# Reshaping a nanobody against a DUF1540 protein

An arginine projected from a loop of the target, a DUF1540 domain-containing protein from Eubacteriales, offering both a positive charge and a long stem to pack against. All structures and binding outcomes here were computed from modelled complexes, not measured.

Target sequence: MIKSNLNCIVSSCAYNNDGYCYASHIKINGYDAINSKDTNCETYVKGSFESLSSKSDEVITNSQNISCSAKNCTYNFYGGCNADHVLISTRDSKCDTFRIKN

Starting nanobody: EVQLLESGGGEVQPGGSLRLSCAASGFTSSDSVSSWYRQAPGKQREWVSTIYSDGYTDYAESVKGRFTISRDNAKNTLYLQMSSLRAEDTAVYYCAKWDIYYGPYATVSLSWGQGTLVTVKP

A model of the two together, with the target as the first chain:
């Protein structure tokens, strides 16, 4: 059962629970990015998910909740993301889905 | 398919130490991220520590300075060295492994161990 097309394995983020994001909106930086390592999730906050759970509306974030400044990414559509699946990973919360335009 | 088996749990006095182990078997990707989680009675499972594929480690603030995550690639085993244990550390500890697969899209697979109980006596 797929709960969202956005996965995040940055377990140290307060919005993360079991590989899903519970922030109402996320912002991906990387205006001049040429690869995934040049991107990062600006919404990242180190902390525990339990400290936020009482205020959560329990809506799991998906790619429609992404604002992305990475203008060089093939999936960037007017500052949003039209990728079929998005993965935010590593200690730097980079977008592994990033693919540079031809 | 990855199978994870924890061991090393038990009872300990406050201020004591334990080392947890998590042995992995089965097929795994070359790019993986391993973590420890814990779940105390009546609480949600919480993240404890992570070791990344490049060896970088990170810890929840509640355990930083007291717990050390490490791995032995030759034994395919993840460790959690716990020291200065407190009553609030009482929980079932789970190891978790994210395997990252790079194809047309990057995807992930999450594997969990069965858990090992750590009890810090009052």

With each chain numbered sequentially, that arginine was Arg91, met by the binder's CDR2 loop. Target Ile9 lay against nonpolar side chains from CDR1 and CDR3, while target Lys46 formed salt bridges with binder Asp58 and Glu61. Each candidate added mutations to the baseline, the best binder so far.

## 1. T50P+Y59A

In CDR2, Thr50 grazed target Ser11, and the Tyr59 backbone hydrogen-bonded to target Lys46. The takeaway for T50P+Y59A: predicted binding held about steady, and the baseline stayed.

Pro50 kept the light contact. The Lys46 hydrogen bond disappeared, as did one from binder Tyr37 to Ser11, but binder Trp47 gained one to the backbone of target Gly47, perhaps compensating.

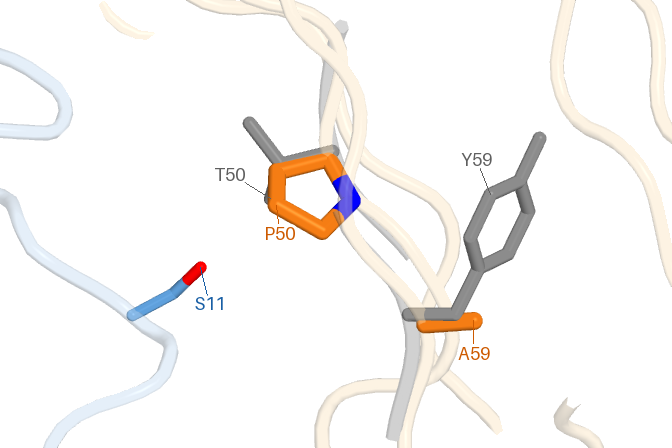
T50P+Y59A near target Ser11, with old side chains gray, new ones orange and target residues blue. Throughout, dashed lines are the polar contacts of just the one model drawn; the description keeps to bonds found in a majority of the models.

## 2. Y52E+T107F

Tyr52 in CDR2 rested against target Thr90 and Arg91; Thr107 in CDR3 had no lasting contact. With Y52E+T107F engineered in, the target was predicted to find the binder a tighter partner. This became the baseline.

Glu52 preserved the packing while adding a salt bridge to Arg91 and a hydrogen bond to its backbone. Phe107 only brushed target His85 and Leu87. Charge pairing seemed the likelier explanation, although neither mutation was tested alone.

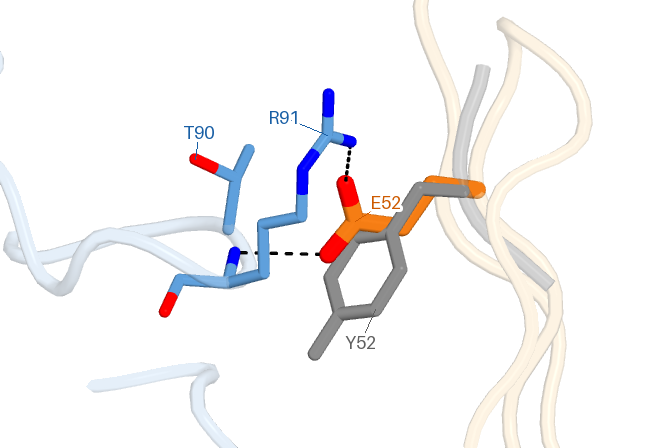
Y52E beside target Thr90 and Arg91.

## 3. E52S+I100V

Binder Glu52 held target Arg91, and Ile100 in CDR3 leaned on target Ile9. Entry note: this variant was predicted to bind far less tightly than the baseline and was dropped.

No reliable binding arrangement emerged. Serine lacks glutamate's charge and reach, and valine is shorter than isoleucine, so polar and nonpolar contacts may have weakened together.

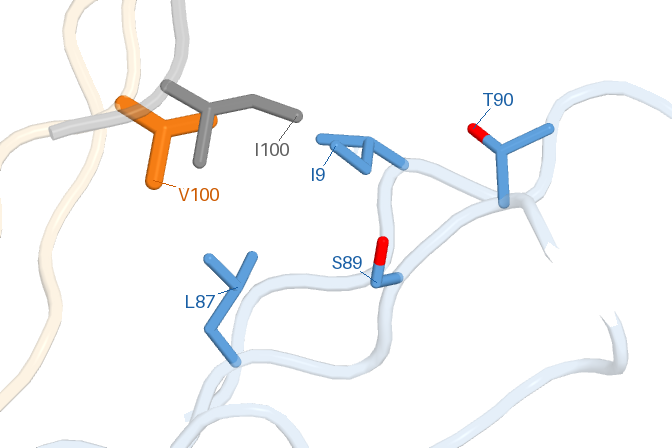
I100V with target Ile9, Leu87, Ser89 and Thr90.

## 4. Y105D+A106P

In CDR3, Tyr105 had no stable contact, while Ala106 lay against target Leu87 and Asp96 and hydrogen-bonded through its backbone to target His85. As a result of Y105D+A106P, predicted affinity increased, and both mutations entered the baseline.

Pro106 settled against target Asp96 and Thr97, Asp105 skimmed His85, and the backbone of binder Gln44 bonded to target Glu50. Proline restricts backbone motion and may have steadied the loop, though its contribution was not isolated.

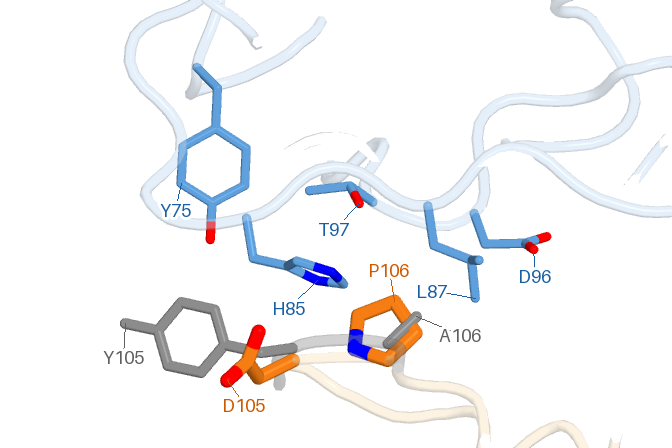
Y105D+A106P with target His85, Leu87, Asp96 and Thr97.

## 5. E52Y+D58E

The CDR2 acids Glu52 and Asp58 paired with target Arg91 and Lys46, respectively. The takeaway for E52Y+D58E: modelled binding deteriorated sharply, and neither mutation was kept.

Tyr52 retained only the packing, and Glu58 hydrogen-bonded to target Ser12 instead of pairing with Lys46. Binder Pro106 also lost its packing. Losing both salt bridges probably mattered: even a charge-preserving mutation can redirect a side chain.

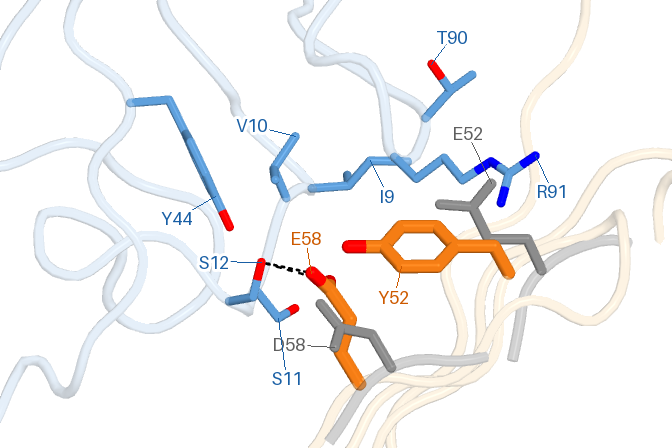
E52Y+D58E with target Ser12, Thr90 and Arg91.

## 6. E52Y+P104R+D105Y+L110A

Binder Glu52 engaged target Arg91. In CDR3, Pro104 grazed target Tyr75 and Arg99, Asp105 grazed target His85, and Leu110 had no steady partner. With these mutations built in, the target was expected to find the binder a looser partner, so the baseline stood.

Tyr52 again gave up the polar bonds to Arg91. That loss plausibly outweighed a new hydrogen bond from the Arg104 backbone to Arg99 and packing of binder Trp112 against target Asp18.

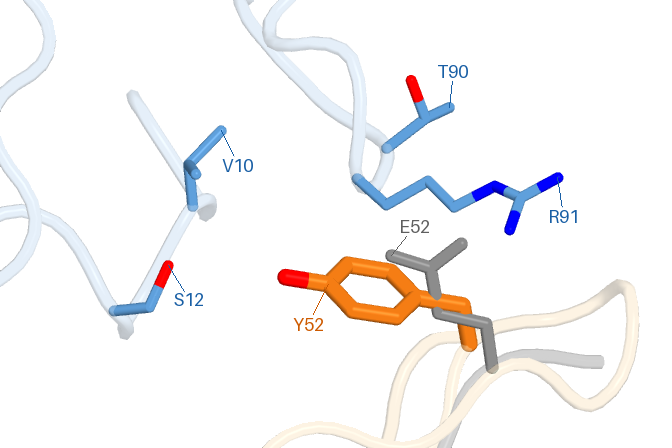
E52Y with target Val10, Ser12, Thr90 and Arg91.

## 7. S35L+E52T+Y56D+I100K

Ser35 in CDR1 lightly touched target Ser11, binder Glu52 and Tyr56 met target Arg91, and binder Ile100 met target Ile9. Entry note: this variant bound far less tightly than the baseline in the predictions and was discarded.

Its placement was too uncertain to assign contacts. Removing the Glu52 charge and bringing lysine beside nonpolar Ile9 were both possible causes.

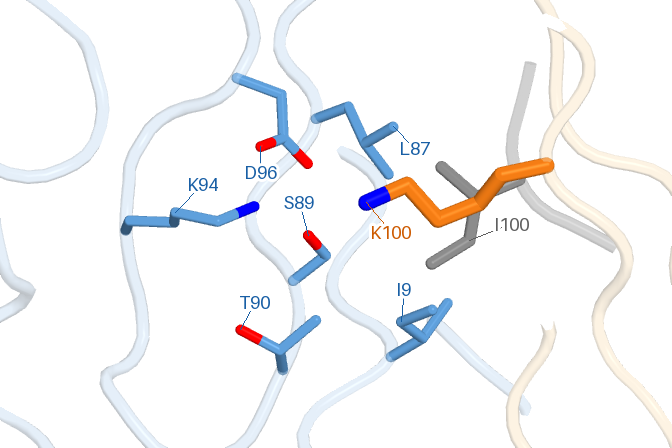
I100K, overlaid on the earlier design's pose, with target Ile9, Leu87, Lys94 and Asp96.

## 8. D31N+S34T+P104R+L110A

Asp31 and Ser34 in CDR1 and Leu110 in CDR3 made no persistent contacts; binder Pro104 skimmed target Tyr75 and Arg99. As a result of these mutations, computed affinity increased, and all were carried forward.

Arg104 packed against Arg99 despite their like charges, while the other positions stayed out of contact. Arginines can stack their flat ends, but the contacts did not clearly explain the gain. P104R+L110A had also appeared in candidate 6, so the accompanying mutations mattered.

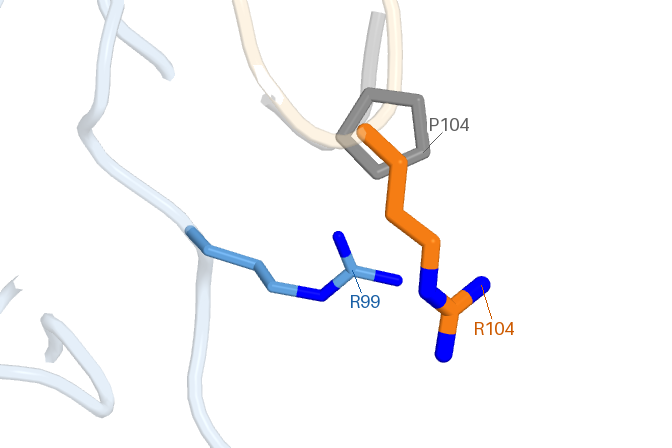
P104R beside target Arg99.

## 9. W98M+I100F+Y102D+P106L

In CDR3, Trp98 and Ile100 covered target Ile9, Tyr102 met target Lys94 and Asp96, and Pro106 contacted target His85, Asp96 and Thr97. The takeaway for this set: predicted binding deteriorated greatly, leaving the baseline unchanged.

The binder shifted. Phe100 reached Ile9 and target Leu87, but Met98 made only glancing contacts, Asp102 disengaged, and Leu106 packed only against His85. Losing the broad tryptophan ring and introducing an acid near Asp96 may both have hurt.

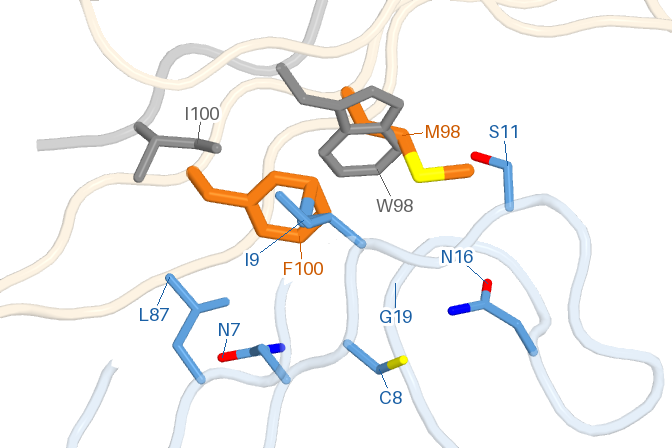
W98M+I100F with target Ile9, Ser11, Gly19 and Leu87.

## 10. V33N+Y59Q+W98H+P106I

Val33 in CDR1 and Trp98 in CDR3 packed against target Ile9, with Trp98 also reaching target Gly19. Binder Tyr59 bonded to target Lys46, and binder Pro106 rested on target Asp96 and Thr97. With these mutations introduced, the target was predicted to find the binder a much looser partner, and none was retained.

Gln59 preserved the backbone bond, but Asn33 scarcely reached Ile9, His98 lost Gly19, and Ile106 kept only Asp96. Thinner nonpolar cover on Ile9 and a freer loop were plausible costs.

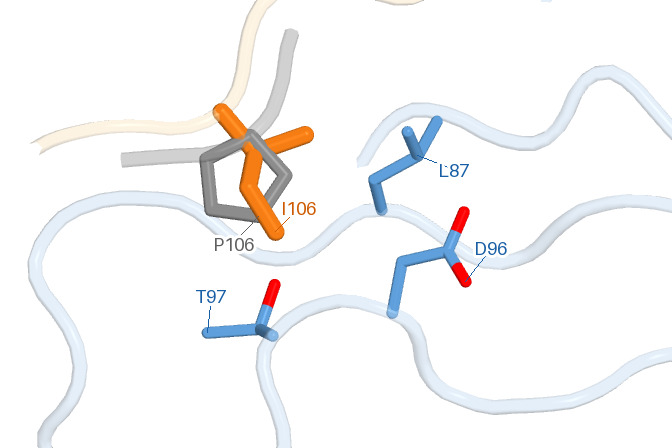
P106I with target Leu87, Asp96 and Thr97.

## 11. Y102H+P106Y

Binder Tyr102 hydrogen-bonded to target Lys94 and, like binder Pro106, packed against target Asp96. Entry note: the Y102H+P106Y variant was modelled as binding far less tightly than the baseline and was set aside.

His102 lost the Lys94 bond and hardly touched Asp96, while Tyr106 lay against target His85 and Leu87. Binder Trp47 and Tyr59 lost their contacts with target Lys46. The new aromatic packing apparently could not replace the original fit.

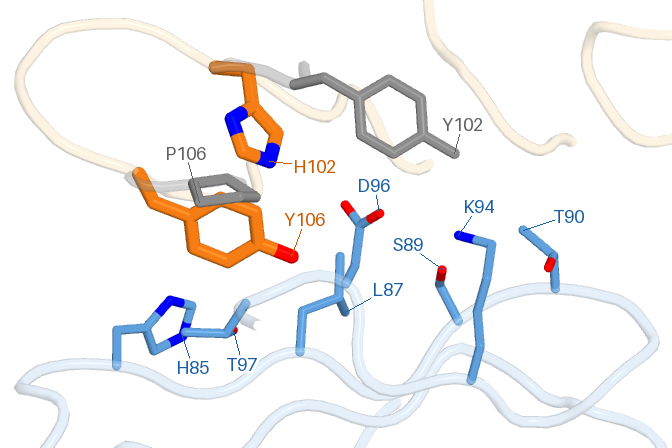
Y102H+P106Y with target His85, Leu87, Lys94 and Asp96.

## 12. Y56R+Y102L

Tyr56 in CDR2 lay along target Arg91, while Tyr102 in CDR3 met target Lys94 and Asp96. As a result of Y56R+Y102L, predicted affinity decreased steeply, and the baseline remained.

Arg56 gained a salt bridge to target Asp92 but placed positive charge beside Arg91, whose bridges to binder Glu52 and Asp54 vanished. Leu102 kept the Asp96 packing but had no hydroxyl for Lys94. The new ion pair seemed a poor trade for these losses.

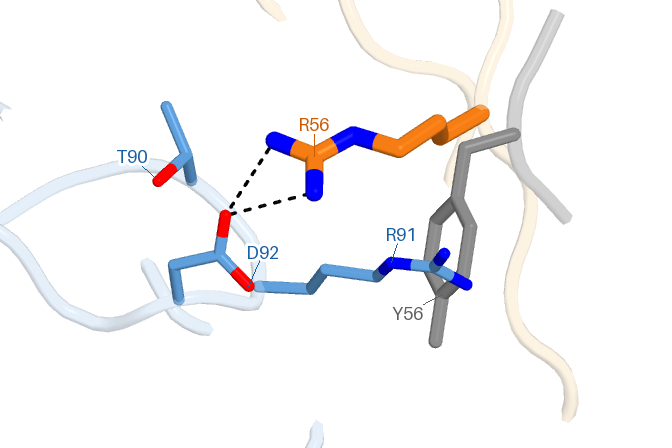
Y56R with target Thr90, Arg91 and Asp92.

## 13. E52Y+R104P+P106G+V108L

Binder Glu52, Arg104 and Pro106 met target Arg91, Arg99 and the Asp96–Thr97 pair, respectively. Val108 in CDR3 nestled among target Asn7, Ile9 and Leu87. The takeaway here: computed binding deteriorated severely, and the candidate was dropped.

Tyr52 lacked the polar bonds, Pro104 made only faint contacts, and Leu108 lost Leu87. Gly106 kept the backbone bond to target His85 but none of proline's packing. These scattered losses probably added up.

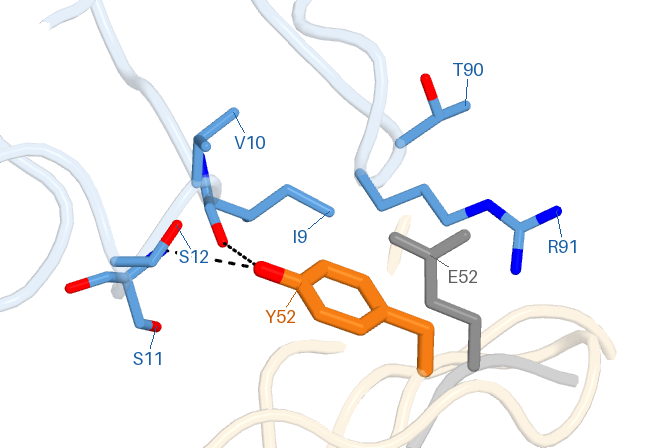
E52Y with target Ile9, Ser11, Thr90 and Arg91.

## 14. W98K+P106L

Binder Trp98 spanned target Ile9 and Gly19, and binder Pro106 sat against target Asp96 and Thr97. With W98K+P106L engineered in, the target was expected to find the binder a far looser partner, so neither was adopted.

The model gave no dependable orientation. Lysine would be a poor substitute for a large ring beside Ile9, and leucine would relax proline's constraint on the loop.

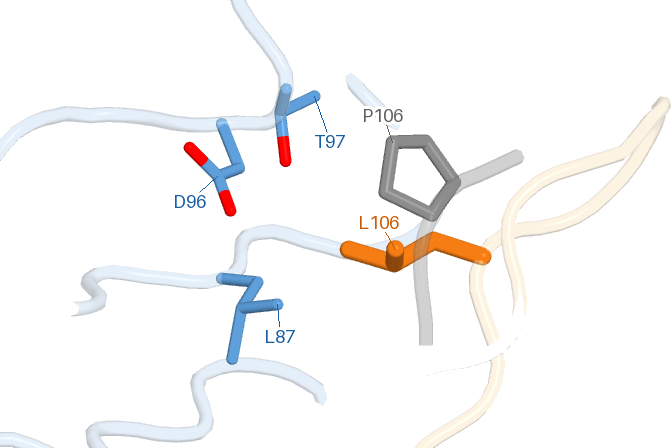
P106L with target Leu87, Asp96 and Thr97.

## 15. E52R+P106H

Binder Glu52 paired with target Arg91, while binder Pro106 contacted target His85, Asp96 and Thr97. Entry note: the E52R+P106H variant was predicted to bind much less tightly than the baseline, which stayed in place.

No trustworthy complex resulted. Reversing the charge at position 52 presumably turned attraction into repulsion, though the proline loss could have contributed too.

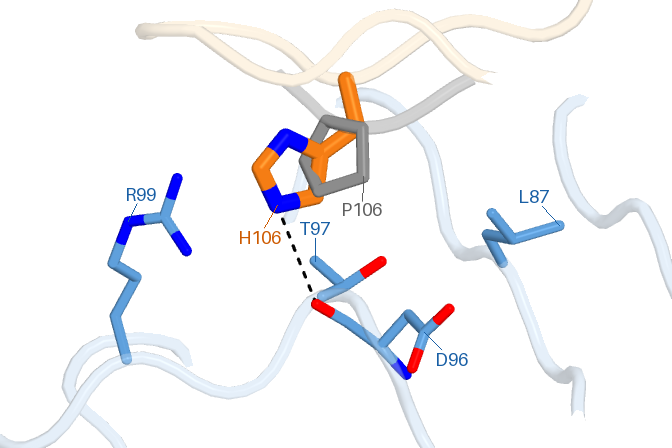
P106H with target Leu87, Asp96, Thr97 and Arg99.

## 16. D58E+P106G

Binder Asp58 formed a salt bridge with target Lys46, and binder Pro106 pressed on target Asp96 and Thr97. As a result of D58E+P106G, modelled affinity decreased greatly, and the pair was discarded.

The binder could not be placed with confidence. Candidates 5 and 13 suggested possible causes: a longer acid missing Lys46 and a glycine offering no side chain to pack.

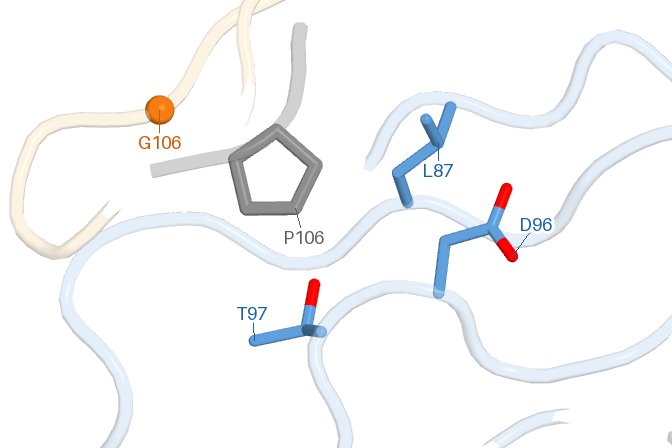
P106G with target Leu87, Asp96 and Thr97.

## 17. E52Y+F107R+V108F+A110S

Binder Glu52 held target Arg91. In CDR3, Phe107 brushed target His85 and Leu87, Val108 met target Asn7, Ile9 and Leu87, and Ala110 had no regular contact. The takeaway for these mutations: predicted binding deteriorated drastically, and none was kept.

The binding geometry remained unresolved. Besides the missing Glu52 charge, phenylalanine may have crowded the space that valine had filled.

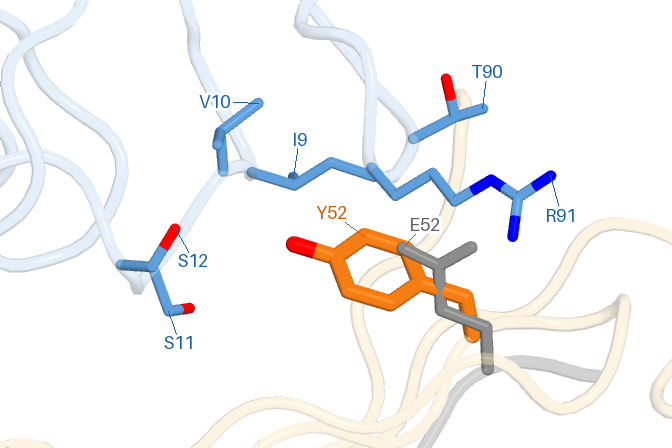
E52Y with target Val10, Ser11, Thr90 and Arg91.

## 18. E52Q+D54M+Y102H+P106S

Binder Glu52 and Asp54 both paired with target Arg91, while binder Tyr102 and Pro106 packed against target Asp96. With this set installed, the target was predicted to find the binder a much looser partner, and the baseline held.

No convincing pose was available to interpret. Neutralizing both acids would remove their salt bridges, but that effect could not be separated from the CDR3 changes.

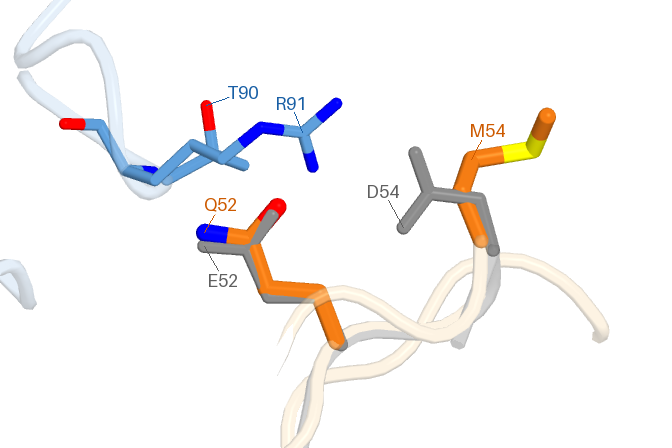
E52Q+D54M, overlaid on the earlier design's pose, with target Thr90 and Arg91.

## The final design and what the target favored

Candidate 8 was the overall best, carrying D31N+S34T+Y52E+P104R+Y105D+A106P+T107F+L110A. It was predicted to bind far better than the starting nanobody, through a confidently modelled interface.

Final sequence: EVQLLESGGGEVQPGGSLRLSCAASGFTSSNSVTSWYRQAPGKQREWVSTIESDGYTDYAESVKGRFTISRDNAKNTLYLQMSSLRAEDTAVYYCAKWDIYYGRDPFVSASWGQGTLVTVKP

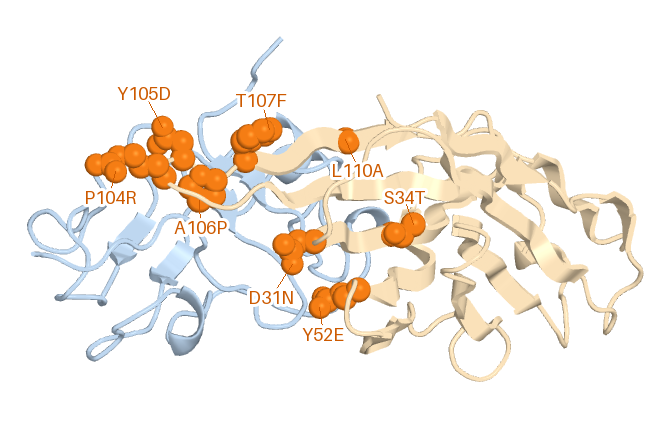
The whole final complex, with the target pale blue, the binder pale orange and side chains that differ from the start as orange spheres.

The predictions favored CDR2 acids facing the target's basic residues: Glu52 and Asp54 at target Arg91, with binder Tyr56 packing alongside, and the short Asp58 at target Lys46, supported by framework Glu61. Around target Ile9 they favored nonpolar cover from binder Val33, Trp98, Ile100 and Val108, while framework Tyr37 and Trp47 met nearby target Ser11. In CDR3, Tyr102 supplied a hydrogen bond to target Lys94, and a compact, rigid Pro106 fitted against target Asp96 and Thr97.

Because mutations always came in groups, these individual preferences remained inferences. Taken together, the predictions argued against positive charge beside target Arg91, polar or charged replacements around target Ile9, a longer acid at binder position 58, larger side chains at 108, and giving up the binder's Glu52, Tyr102 or Pro106.